An antibody Fv against a scallop angiopoietin-related protein 7-like target

The target was an angiopoietin-related protein 7-like protein from the scallop family, Pectinidae, possibly a single domain of it. Its site combined helices and loops, presenting aromatic, aliphatic and acidic side chains.

Target sequence: MDGGWTVSVCDMDGGWTIIQQRLAGFTEFDQTWMNYKLGFGKPYEADFWLGNENIWRLTNAAGIQKPYTLRVELTSAEGETRFAEYGYFRIEDEYNGYRLVIGNYSGNAGDAMQTQNGTKFSTGNYDHAMIMNSNCALDRSGGWWFTDCNHANLNGAYKPGSGHNGIFWDTWKEAIDSIKEVRMMIRRGD

Starting Fv: VH: QVQLVQSGAEVKKPGASVKVSCKASGYTFTSSVIHWVRQAPGQGLEWMGWINPNGGKTNFAQIFQGRVTLTRDTSISTAYMDLNRLKSDDTAVYYCARREKEKGTGGGIIMDVWGAGTTVTVSS VL: DIQMTQSPSSLSASVGDRVTITCQASQDIAFMLNWYQQQPGKAPKLLIYDADNLYTGVPSRFSGSGSGTDFTFTISSLQPEDIGTYYCQQQYDYYTFGGGTKLEIK

The two are predicted to dock like this:
């Protein structure tokens, strides 16, 4: 369960492990690098981030085994659902900035994370985004693999249907149309 | 060049409040966070908080919650630190410093430009 | 809170000496540590960021190393203008400074 979030939140049908959840908005996602590393929120209860160190361990423990699949499930403020799946997903270790490695998109939400592949993770106190003299994570109120502060941020402020710094997936919903429910889940590929 | 110019020294009684200003020049004021750091006589540096002049979002060290207020006026490129309910151990030099992202490949966010400091003396 | 412990609290050295200052974090902070110099009567100046990167315009006699919990700052050949107090500062979780190391020239 915890102890640095090394215990998976739960196995869903099909062996999925939830790494991020946004359902109710009572957990603050504008967090430091340390808290994004360790994880925060309440797994099993509502909103949480599993922790970058735990995600790294999970997605790199396989050695030469098959890569992980990432599934992102989204529900709009209006109740419409969509998803994105990535046939391979992992992040690099802390000394490489938890860099995103992602690809093989499928789904109906659109590939909002395509340009974020290969980028380092950013938080308000440690920003790796490509925009000079700006801090995407501070501006967007959450930690994410930002490039130019756009495209996707599922760790934004919980403001369904409004807010410049909301939860967004730009191929479907912009920040001002903030997404109501998010679940990010990983599973070892077949 | 990039400068942070702070207001002059202040002498206050216990229980009073103080407002220190920090005027920025030589860069786009709303592009960088301003930190506030204090240093009591003969002591080390103590981080107080920061303000993002773009939008006014703030963050504080826990020991200053409820006593410090950080504001800014973007029309004159000036940040302000207000400290209330002053005590004698609030006697210190108060610095503002610009937080900037290091250019290039690194992700470091650094306090690269500092004001000269404002001495605040709290005595009866 | 992440506590930063600097050693020594003060030292005295001669021009040309190699000076070494250490900083310990109370937990792993990866490489997210900066070093500042504060000369008497002046504001702090940034010297080293992210453990081992020399800030622009800082003389090459200054260097940093380390990661995790143990960090080292070195002046390879002390100069008269290097007098002052040296601080480490973590930015892993908020911004905590070390207690400082007062360097005197003798």
């Amino acid at each position: 369960m915890d102890g640095g979030w090394t215990v998976s939140v739960c196995d869903m049908d099909g062996g999925w492990t939830i790494i991020q959840q946004r359902l109710a908005g009572f957990t603050e996602f504008d967090q430091t690098w340390m808290n994004y590393k360790l994880g925060f929120g309440k797994p099993y209860e509502a909103d949480f981030w599993l922790g970058n160190e735990n995600i790294w361990r999970l997605t790199n423990a396989a050695g030469i085994q098959k890569p992980y699949t990432l599934r992102v499930e989204l529900t709009s403020a209006e109740g419409e659902t969509r998803f994105a799946e990535y046939g391979y997903f992992r992040i690099e270790d802390e000394y490489n900035g938890y860099r995103l490695v992602i690809g093989n998109y499928s789904g109906n939400a659109g590939d909002a994370m395509q340009t974020q592949n290969g980028t380092k993770f950013s938080t308000g106190n440690y920003d790796h985004a490509m925009i000079m003299n700006s801090n995407c994570a501070l501006d967007r109120s959450g930690g994410w693999w930002f490039t130019d502060c756009n495209h996707a941020n599922l760790n934004g402020a919980y403001k369904p249907g409004s807010g410049h710094n909301g939860i967004f997936w730009d191929t479907w919903k912009e920040a001002i149309d903030s997404i109501k429910e998010v679940r990010m889940m990983i599973r070892r590929g077949d | 060049q990039v400068q942070l110019v702070q207001s002059g020294a202040e002498v206050k009684k216990p229980g009073a409040s103080v407002k220190v200003s920090c005027k920025a020049s030589g860069y786009t004021f709303t592009s960088s966070v301003i930190h506030w750091v204090r240093q009591a006589p003969g002591q080390g540096l103590e981080w107080m908080g920061w303000i993002n002049p773009n939008g006014g979002k703030t963050n504080f060290a826990q020991i200053f919650q409820g006593r410090v207020t950080l504001t800014r006026d973007t029309s004159i490129s000036t940040a302000y630190m207000d400290l209330n309910r002053l005590k004698s151990d609030d006697t210190a030099v108060y610095y503002c410093a610009r937080r900037e992202k290091e250019k290039g490949t690194g992700g470091g966010i650094i306090m690269d430009v500092w004001g000269a400091g404002t001495t605040v003396t709290v005595s009866s | 809170d992440i506590q930063m412990t600097q050693s020594p609290s003060s030292l005295s050295a001669s021009v040309g000496d190699r000076v070494t200052i250490t900083c310990q974090a109370s937990q792993d902070i990866a490489f997210m540590l900066n070093w500042y110099q504060q000369q008497p009567g002046k504001a702090p100046k940034l010297l080293i960021y992210d453990a081992d990167n020399l800030y622009t315009g800082v003389p090459s006699r200054f260097s940093g190393s380390g990661s995790g919990t143990d960090f080292t700052f070195t002046i390879s050949s002390l100069q008269p203008e290097d007098i002052g107090t040296y601080y480490c500062q973590q930015q892993y979780d908020y911004y905590t400074f070390g207690g400082g190391t007062k360097l005197e020239i003798k």

Numbering runs sequentially along each chain, without an antibody numbering scheme. All structures and changes in binding described here were computed, and none was measured.

In the starting model, the light chain lay against target Thr32 to Lys37, Glu94, Tyr95, Asn125 and Tyr126. The heavy chain reached target Asp30, Leu138 and the stretch from Gly124 to Asn133. A script chose the changes, and each variant was built on and compared with the incumbent, the best design up to that point.

The first variant, light-chain Asp50Asn, altered a CDR-L2 residue that lay against target Tyr126 and hydrogen-bonded to it. It was predicted to be strongly deleterious, and the complex could not be modelled reliably. Asparagine keeps the shape but loses the charge, suggesting that the tyrosine favored a carboxylate as its partner.

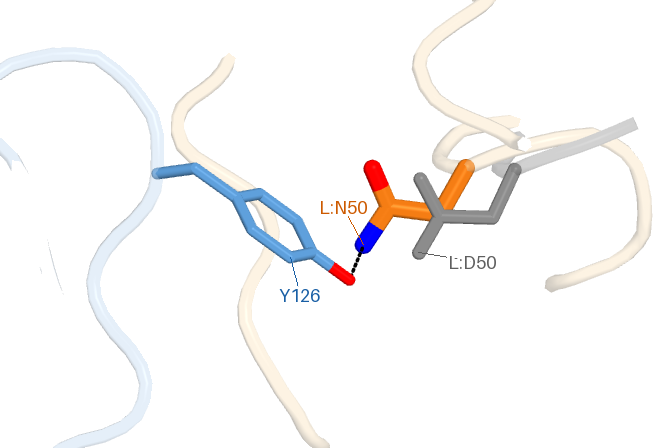
Light-chain Asp50Asn is shown beside target Tyr126, with the old side chain gray, the new one orange and target residues blue. Dashes in these pictures mark polar contacts in a single prediction; the description keeps to bonds found in a majority of the models.

Light-chain Asp28Phe replaced a CDR-L1 carboxylate that sat near the like charge of target Glu94. The prediction was strongly deleterious, with no trustworthy pose. Any relief of repulsion was apparently outweighed, perhaps because a large hydrophobic ring suited this polar spot poorly.

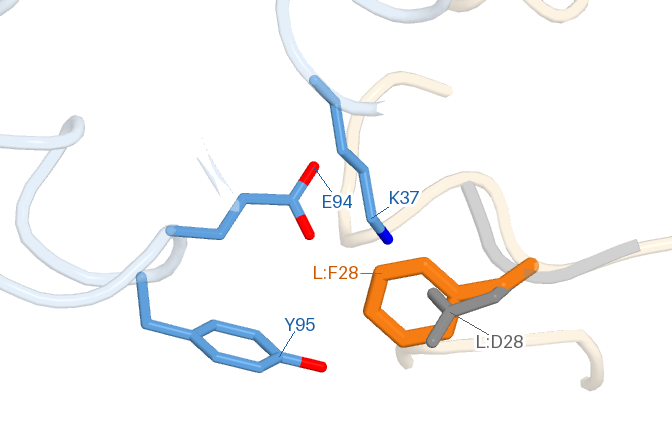
Light-chain Asp28Phe is shown with target Lys37, Glu94 and Tyr95.

Heavy-chain Glu100Gly/Gly108Arg came with light-chain Phe31Leu. In CDR-H3, Glu100 had rested on target Asn133 and Gly108 had grazed Tyr126, while Phe31 in CDR-L1 lay against Tyr95 and Tyr126. Together they were predicted to be highly deleterious, leaving no dependable model. Losing the ring between the tyrosines may have mattered, but the changes could not be separated.

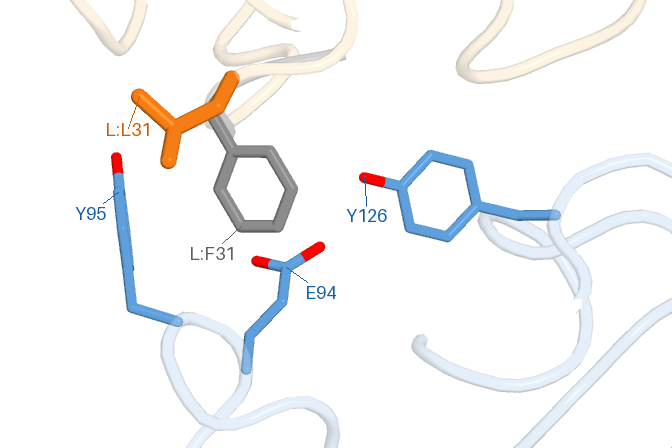
Light-chain Phe31Leu is shown with target Glu94, Tyr95 and Tyr126.

Heavy-chain Ser31Asn changed a CDR-H1 residue that only brushed target Asn133. This was predicted to be neutral. The asparagine brushed target Asn135 instead, as might be expected of a polar swap at the rim.

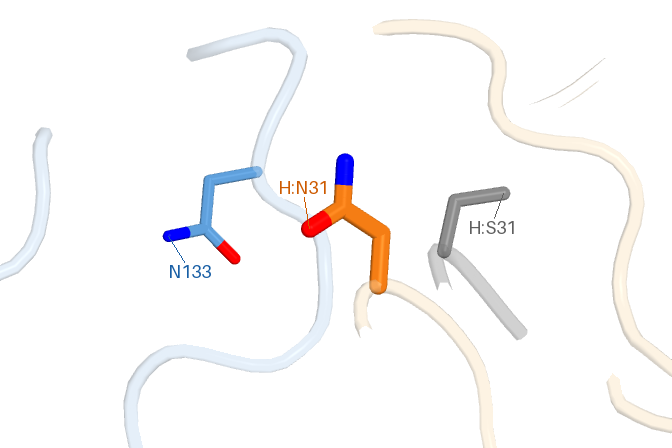
Heavy-chain Ser31Asn is shown near target Asn133.

Another variant joined heavy-chain Arg99Ala to light-chain Phe31Pro/Tyr92Trp. Arg99 had hydrogen-bonded to the backbone of target Gly124, and Phe31 had contacted the tyrosines. Tyr92, in CDR-L3, had lain against target Trp33, Met34 and Glu94, hydrogen-bonding to Lys37 and Glu94 and, through its backbone, to Met34 and Asn125. A strongly deleterious effect was predicted, and the pose became uncertain. With several anchors disturbed at once, no single change could be blamed.

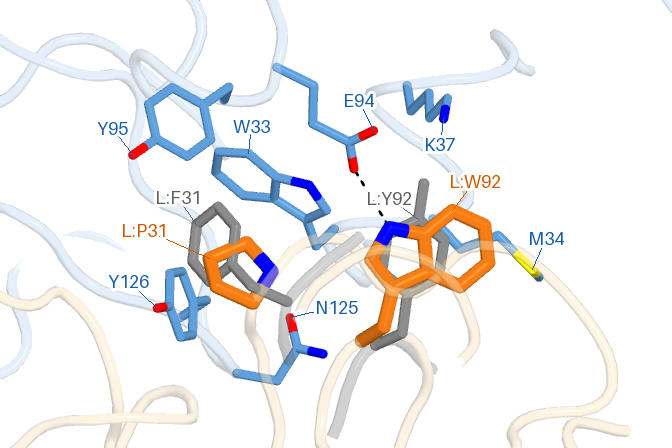
Light-chain Phe31Pro/Tyr92Trp is shown with target Trp33, Met34, Lys37, Glu94, Tyr95, Asn125 and Tyr126.

Heavy-chain Glu100Gln was combined with light-chain Gln91Arg/Tyr95Lys. Glu100 had contacted target Asn133. In CDR-L3, Gln91 had lain against target Tyr126 with its backbone bonded to Asn125, which the binder's Tyr95 skimmed. This set was predicted to be severely deleterious and gave no reliable pose. Long cationic side chains may have been hard to accommodate beside Asn125 and Tyr126.

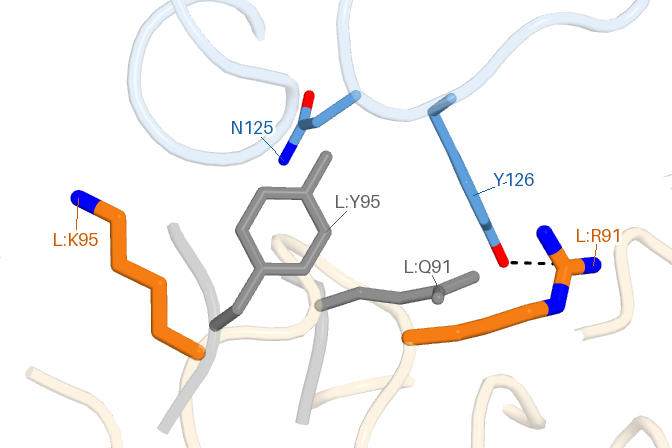
Light-chain Gln91Arg/Tyr95Lys is shown with target Asn125 and Tyr126.

Next, heavy-chain Val33Pro/Gly108Phe accompanied light-chain Tyr94Leu. Val33 had rested on target Leu138, Gly108 had grazed Tyr126, and Tyr94 had lightly touched Thr32 and Asn125. The combination was predicted to be neutral, so the starting design remained the incumbent. Proline kept the Leu138 contact, phenylalanine settled against Tyr126 and leucine brushed Thr32, while heavy-chain Arg99 lost its bond to Gly124. Gains and losses may have cancelled.

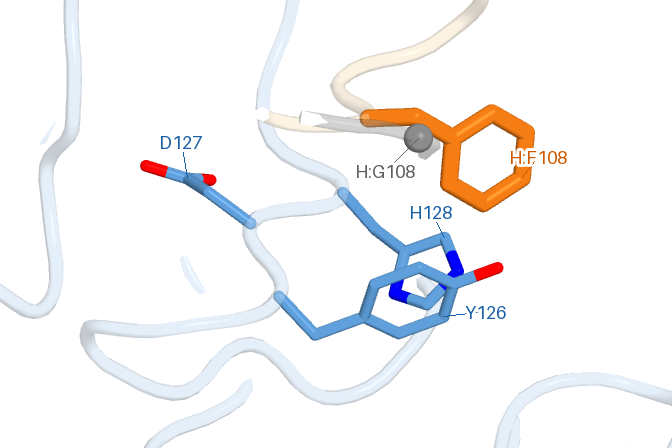
Heavy-chain Gly108Phe is shown with target Tyr126, Asp127 and His128.

Heavy-chain Lys101Thr/Ile109Leu altered CDR-H3. Lys101 had lain against target Asp127 and hydrogen-bonded to the backbone of Ala129 and Ile131, while Ile109 had contacted Asn125, Tyr126 and Asp127. The pair was predicted to be strongly beneficial and became the incumbent. Thr101 only grazed Asn133, and Leu109 contacted just Asn125. Heavy-chain Arg99 lost its Gly124 bond, and Lys103 left target Met132. These thinner contacts did not explain the gain, though the loop may have sat more comfortably without a lysine confined against the target.

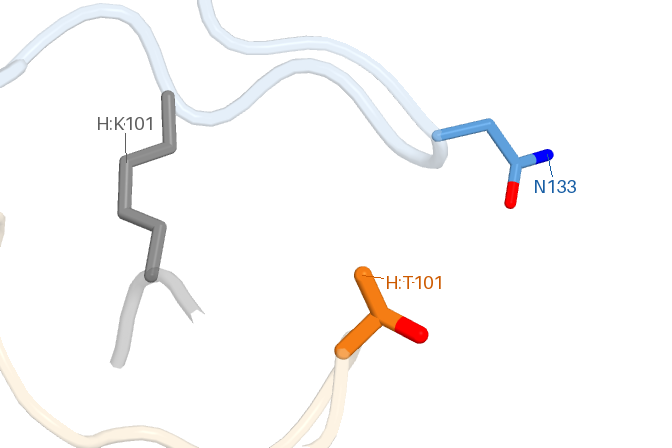
Heavy-chain Lys101Thr is shown near target Asn133, with the old binder laid onto the new pose.

Light-chain Asp93Asn changed a CDR-L3 residue that hydrogen-bonded to target Thr32 and lay against Met34. The predicted effect was neutral, and the change was not kept. Asparagine preserved both interactions, so the charge seemed dispensable here.

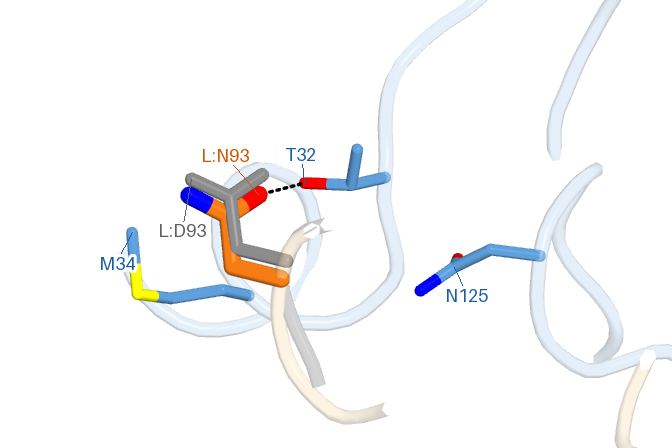
Light-chain Asp93Asn is shown with target Thr32, Met34 and Asn125.

Heavy-chain Thr28Val was tried with light-chain Asp50Leu/Tyr92Asn. Thr28 had no persistent target contact, Asp50 was bonded to Tyr126, and Tyr92 still held its network around Trp33 and Met34. The variant was predicted to be strongly deleterious, with no credible pose. Leucine could not hydrogen-bond to Tyr126, echoing the earlier loss of this carboxylate, and asparagine offered the Trp33 and Met34 patch little hydrophobic surface. Either could have contributed.

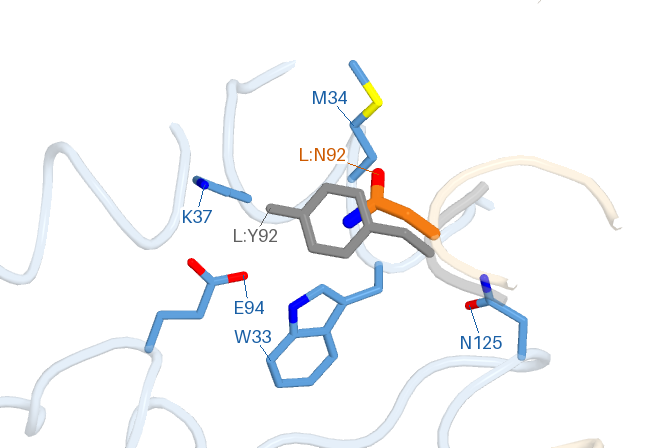
Light-chain Tyr92Asn is shown with target Trp33, Met34, Lys37, Glu94 and Asn125.

Heavy-chain Gly106Ser was paired with light-chain Phe31Tyr. Gly106, in CDR-H3, had skimmed target Tyr126, and Phe31 had lain against Tyr95 and Tyr126. The pair was predicted to be highly deleterious. Yet both positions kept those contacts and Tyr31 added a hydrogen bond to His128, while backbone bonds formed from heavy-chain Thr101 to Asn133 and from light-chain Gly68 to Tyr95. The contacts did not account for the loss. Confining the new hydroxyl or giving up glycine's flexibility may have been costly.

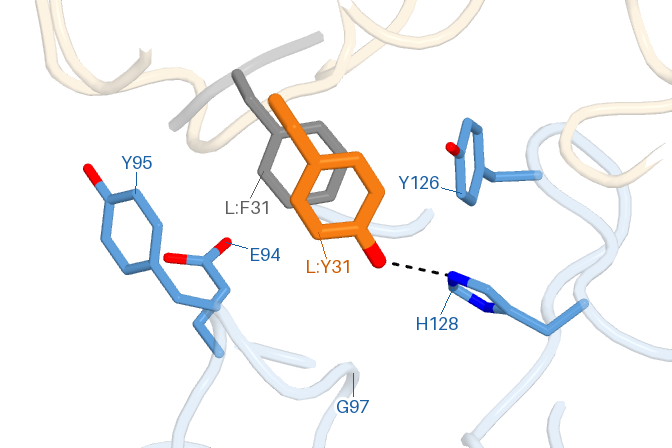
Light-chain Phe31Tyr is shown with target Glu94, Tyr95, Tyr126 and His128.

Heavy-chain Asn54Arg/Glu100Gln came with light-chain Tyr92Ile. Asn54, in CDR-H2, had just reached target Asp139, Glu100 by now had no stable contact, and Tyr92 spanned Trp33, Met34, Lys37 and Glu94. Predicted to be beneficial, this variant became the incumbent. Arg54 formed a salt bridge with Asp139, Gln100 stayed clear of the target, and heavy-chain Trp50 moved from Leu138 to Asn125. Ile92 gave up Lys37 and Glu94 but retained the Trp33 and Met34 contacts and the backbone bonds, which were therefore probably the essential part. The salt bridge may have helped, although no change could be credited alone.

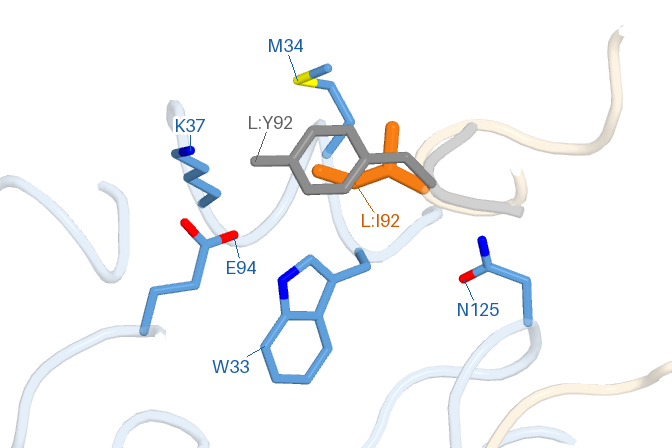
Light-chain Tyr92Ile is shown with target Trp33, Met34, Lys37, Glu94 and Asn125.

Heavy-chain Arg54Gln replaced the arginine bridging to target Asp139. This was predicted to be strongly deleterious. Glutamine hydrogen-bonded to Asp139, but the pose shifted: heavy-chain Trp50 returned from Asn125 to Leu138, Lys103 regained Met132, and Arg99 lost a contact with Met130. The penalty may have reflected this rearrangement as much as the missing charge.

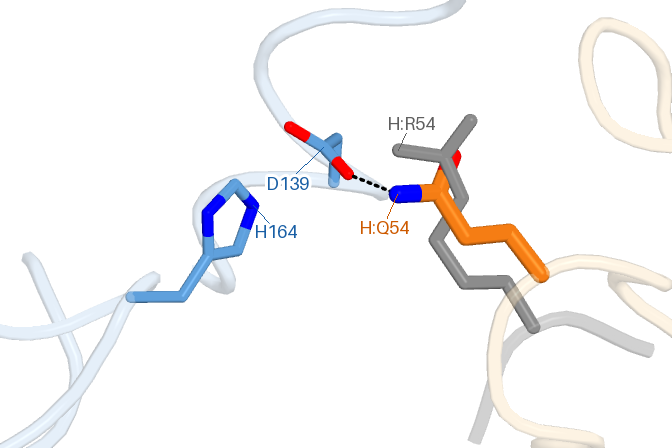
Heavy-chain Arg54Gln is shown with target Asp139 and His164.

Light-chain Phe31Trp enlarged the ring lying against target Tyr95 and Tyr126. The change was predicted to be beneficial and was carried into a new incumbent. Tryptophan kept both contacts, reached Glu94 and hydrogen-bonded to Tyr126, while heavy-chain Lys57 settled against Asp30. The indole probably filled this aromatic patch better while supplying a well-placed donor.

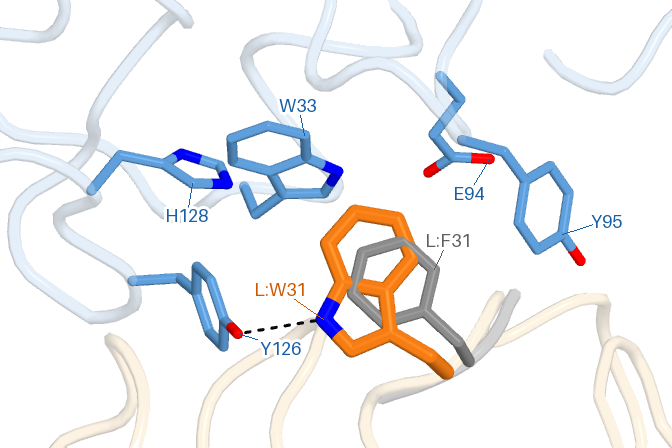
Light-chain Phe31Trp is shown with target Trp33, Glu94, Tyr95, Tyr126 and His128.

Heavy-chain Arg54Asn/Thr101Ala changed the salt-bridge partner of target Asp139 and a residue that grazed Asn133. The prediction was neutral, and the incumbent stood. Asn54 and Ala101 made only glancing contact with those same residues. The salt bridge thus seemed not to be indispensable, unless alanine or the newly added light-chain Trp31 made up for its loss.

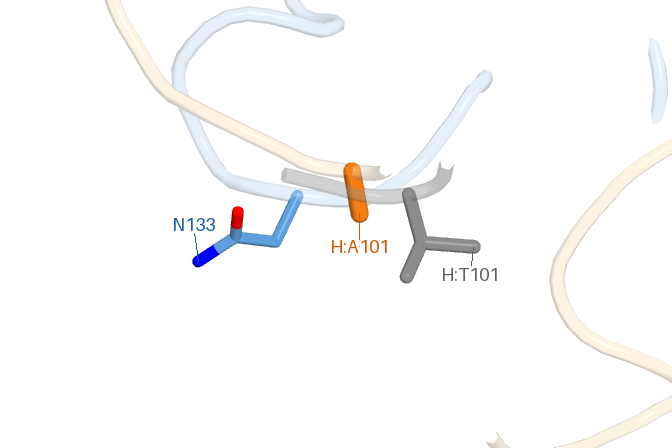
Heavy-chain Thr101Ala is shown near target Asn133.

Heavy-chain Trp50Lys replaced the CDR-H2 ring resting on target Asn125. It was predicted to be deleterious. Lysine found no lasting contact, and although heavy-chain Leu109 closed on Asn125 and light-chain Ile2 on Met34, these apparently could not replace the broad indole surface.

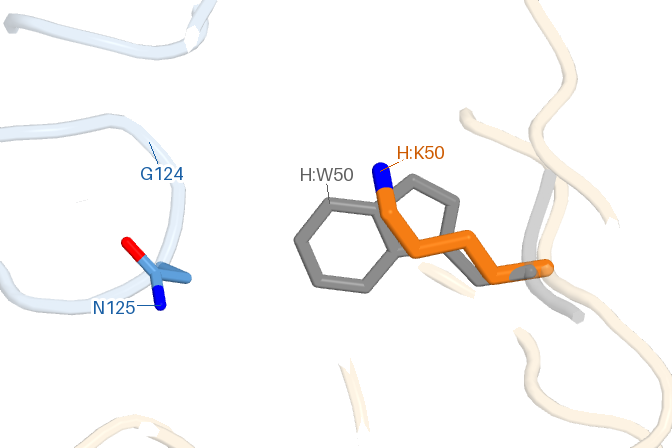
Heavy-chain Trp50Lys is shown with target Gly124 and Asn125.

The best design overall was therefore the Phe31Trp variant, carrying heavy-chain Asn54Arg/Glu100Gln/Lys101Thr/Ile109Leu and light-chain Phe31Trp/Tyr92Ile. Together these changes were predicted to be strongly beneficial relative to the start, and the interface was modelled with confidence.

Final Fv: VH: QVQLVQSGAEVKKPGASVKVSCKASGYTFTSSVIHWVRQAPGQGLEWMGWINPRGGKTNFAQIFQGRVTLTRDTSISTAYMDLNRLKSDDTAVYYCARRQTEKGTGGGLIMDVWGAGTTVTVSS VL: DIQMTQSPSSLSASVGDRVTITCQASQDIAWMLNWYQQQPGKAPKLLIYDADNLYTGVPSRFSGSGSGTDFTFTISSLQPEDIGTYYCQQQIDYYTFGGGTKLEIK

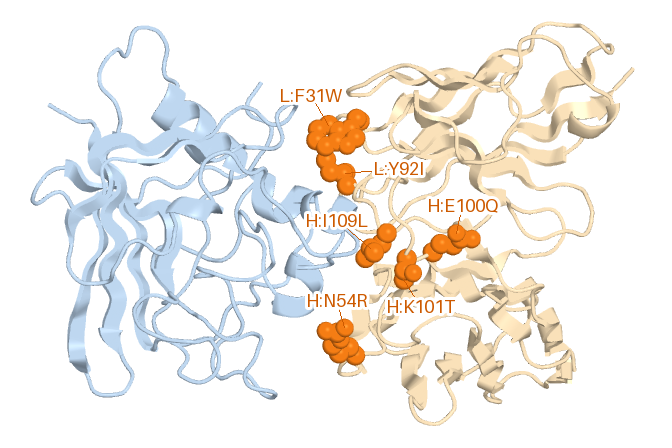
The whole final complex is shown with the target pale blue, the binder pale orange and the side chains that differ from the start as orange spheres.

The predictions favored an interface carried largely by the light chain, with tryptophan at light-chain 31 against target Tyr95 and Tyr126, and aspartate at light-chain 50 bonded to Tyr126. Light-chain 92 suited a hydrophobic side chain such as isoleucine against Trp33 and Met34, with its backbone bonded to Met34 and Asn125. Either aspartate or asparagine served at light-chain 93, beside Thr32.

On the heavy chain, the predictions favored Trp50 against target Asn125, and Thr101 with Leu109 in CDR-H3, where position 101 also appeared to tolerate alanine. Arg54 and Lys57 complemented target Asp139, Glu28 and Asp30, although asparagine at 54 was tolerated alongside Ala101. The changes to avoid were asparagine at light-chain 50, phenylalanine at light-chain 28, lysine at heavy-chain 50 and glutamine at heavy-chain 54, each predicted to be deleterious alone. Leucine, proline or tyrosine at light-chain 31 and cations at light-chain 91 and 95 were also suspect, though tested only in combinations.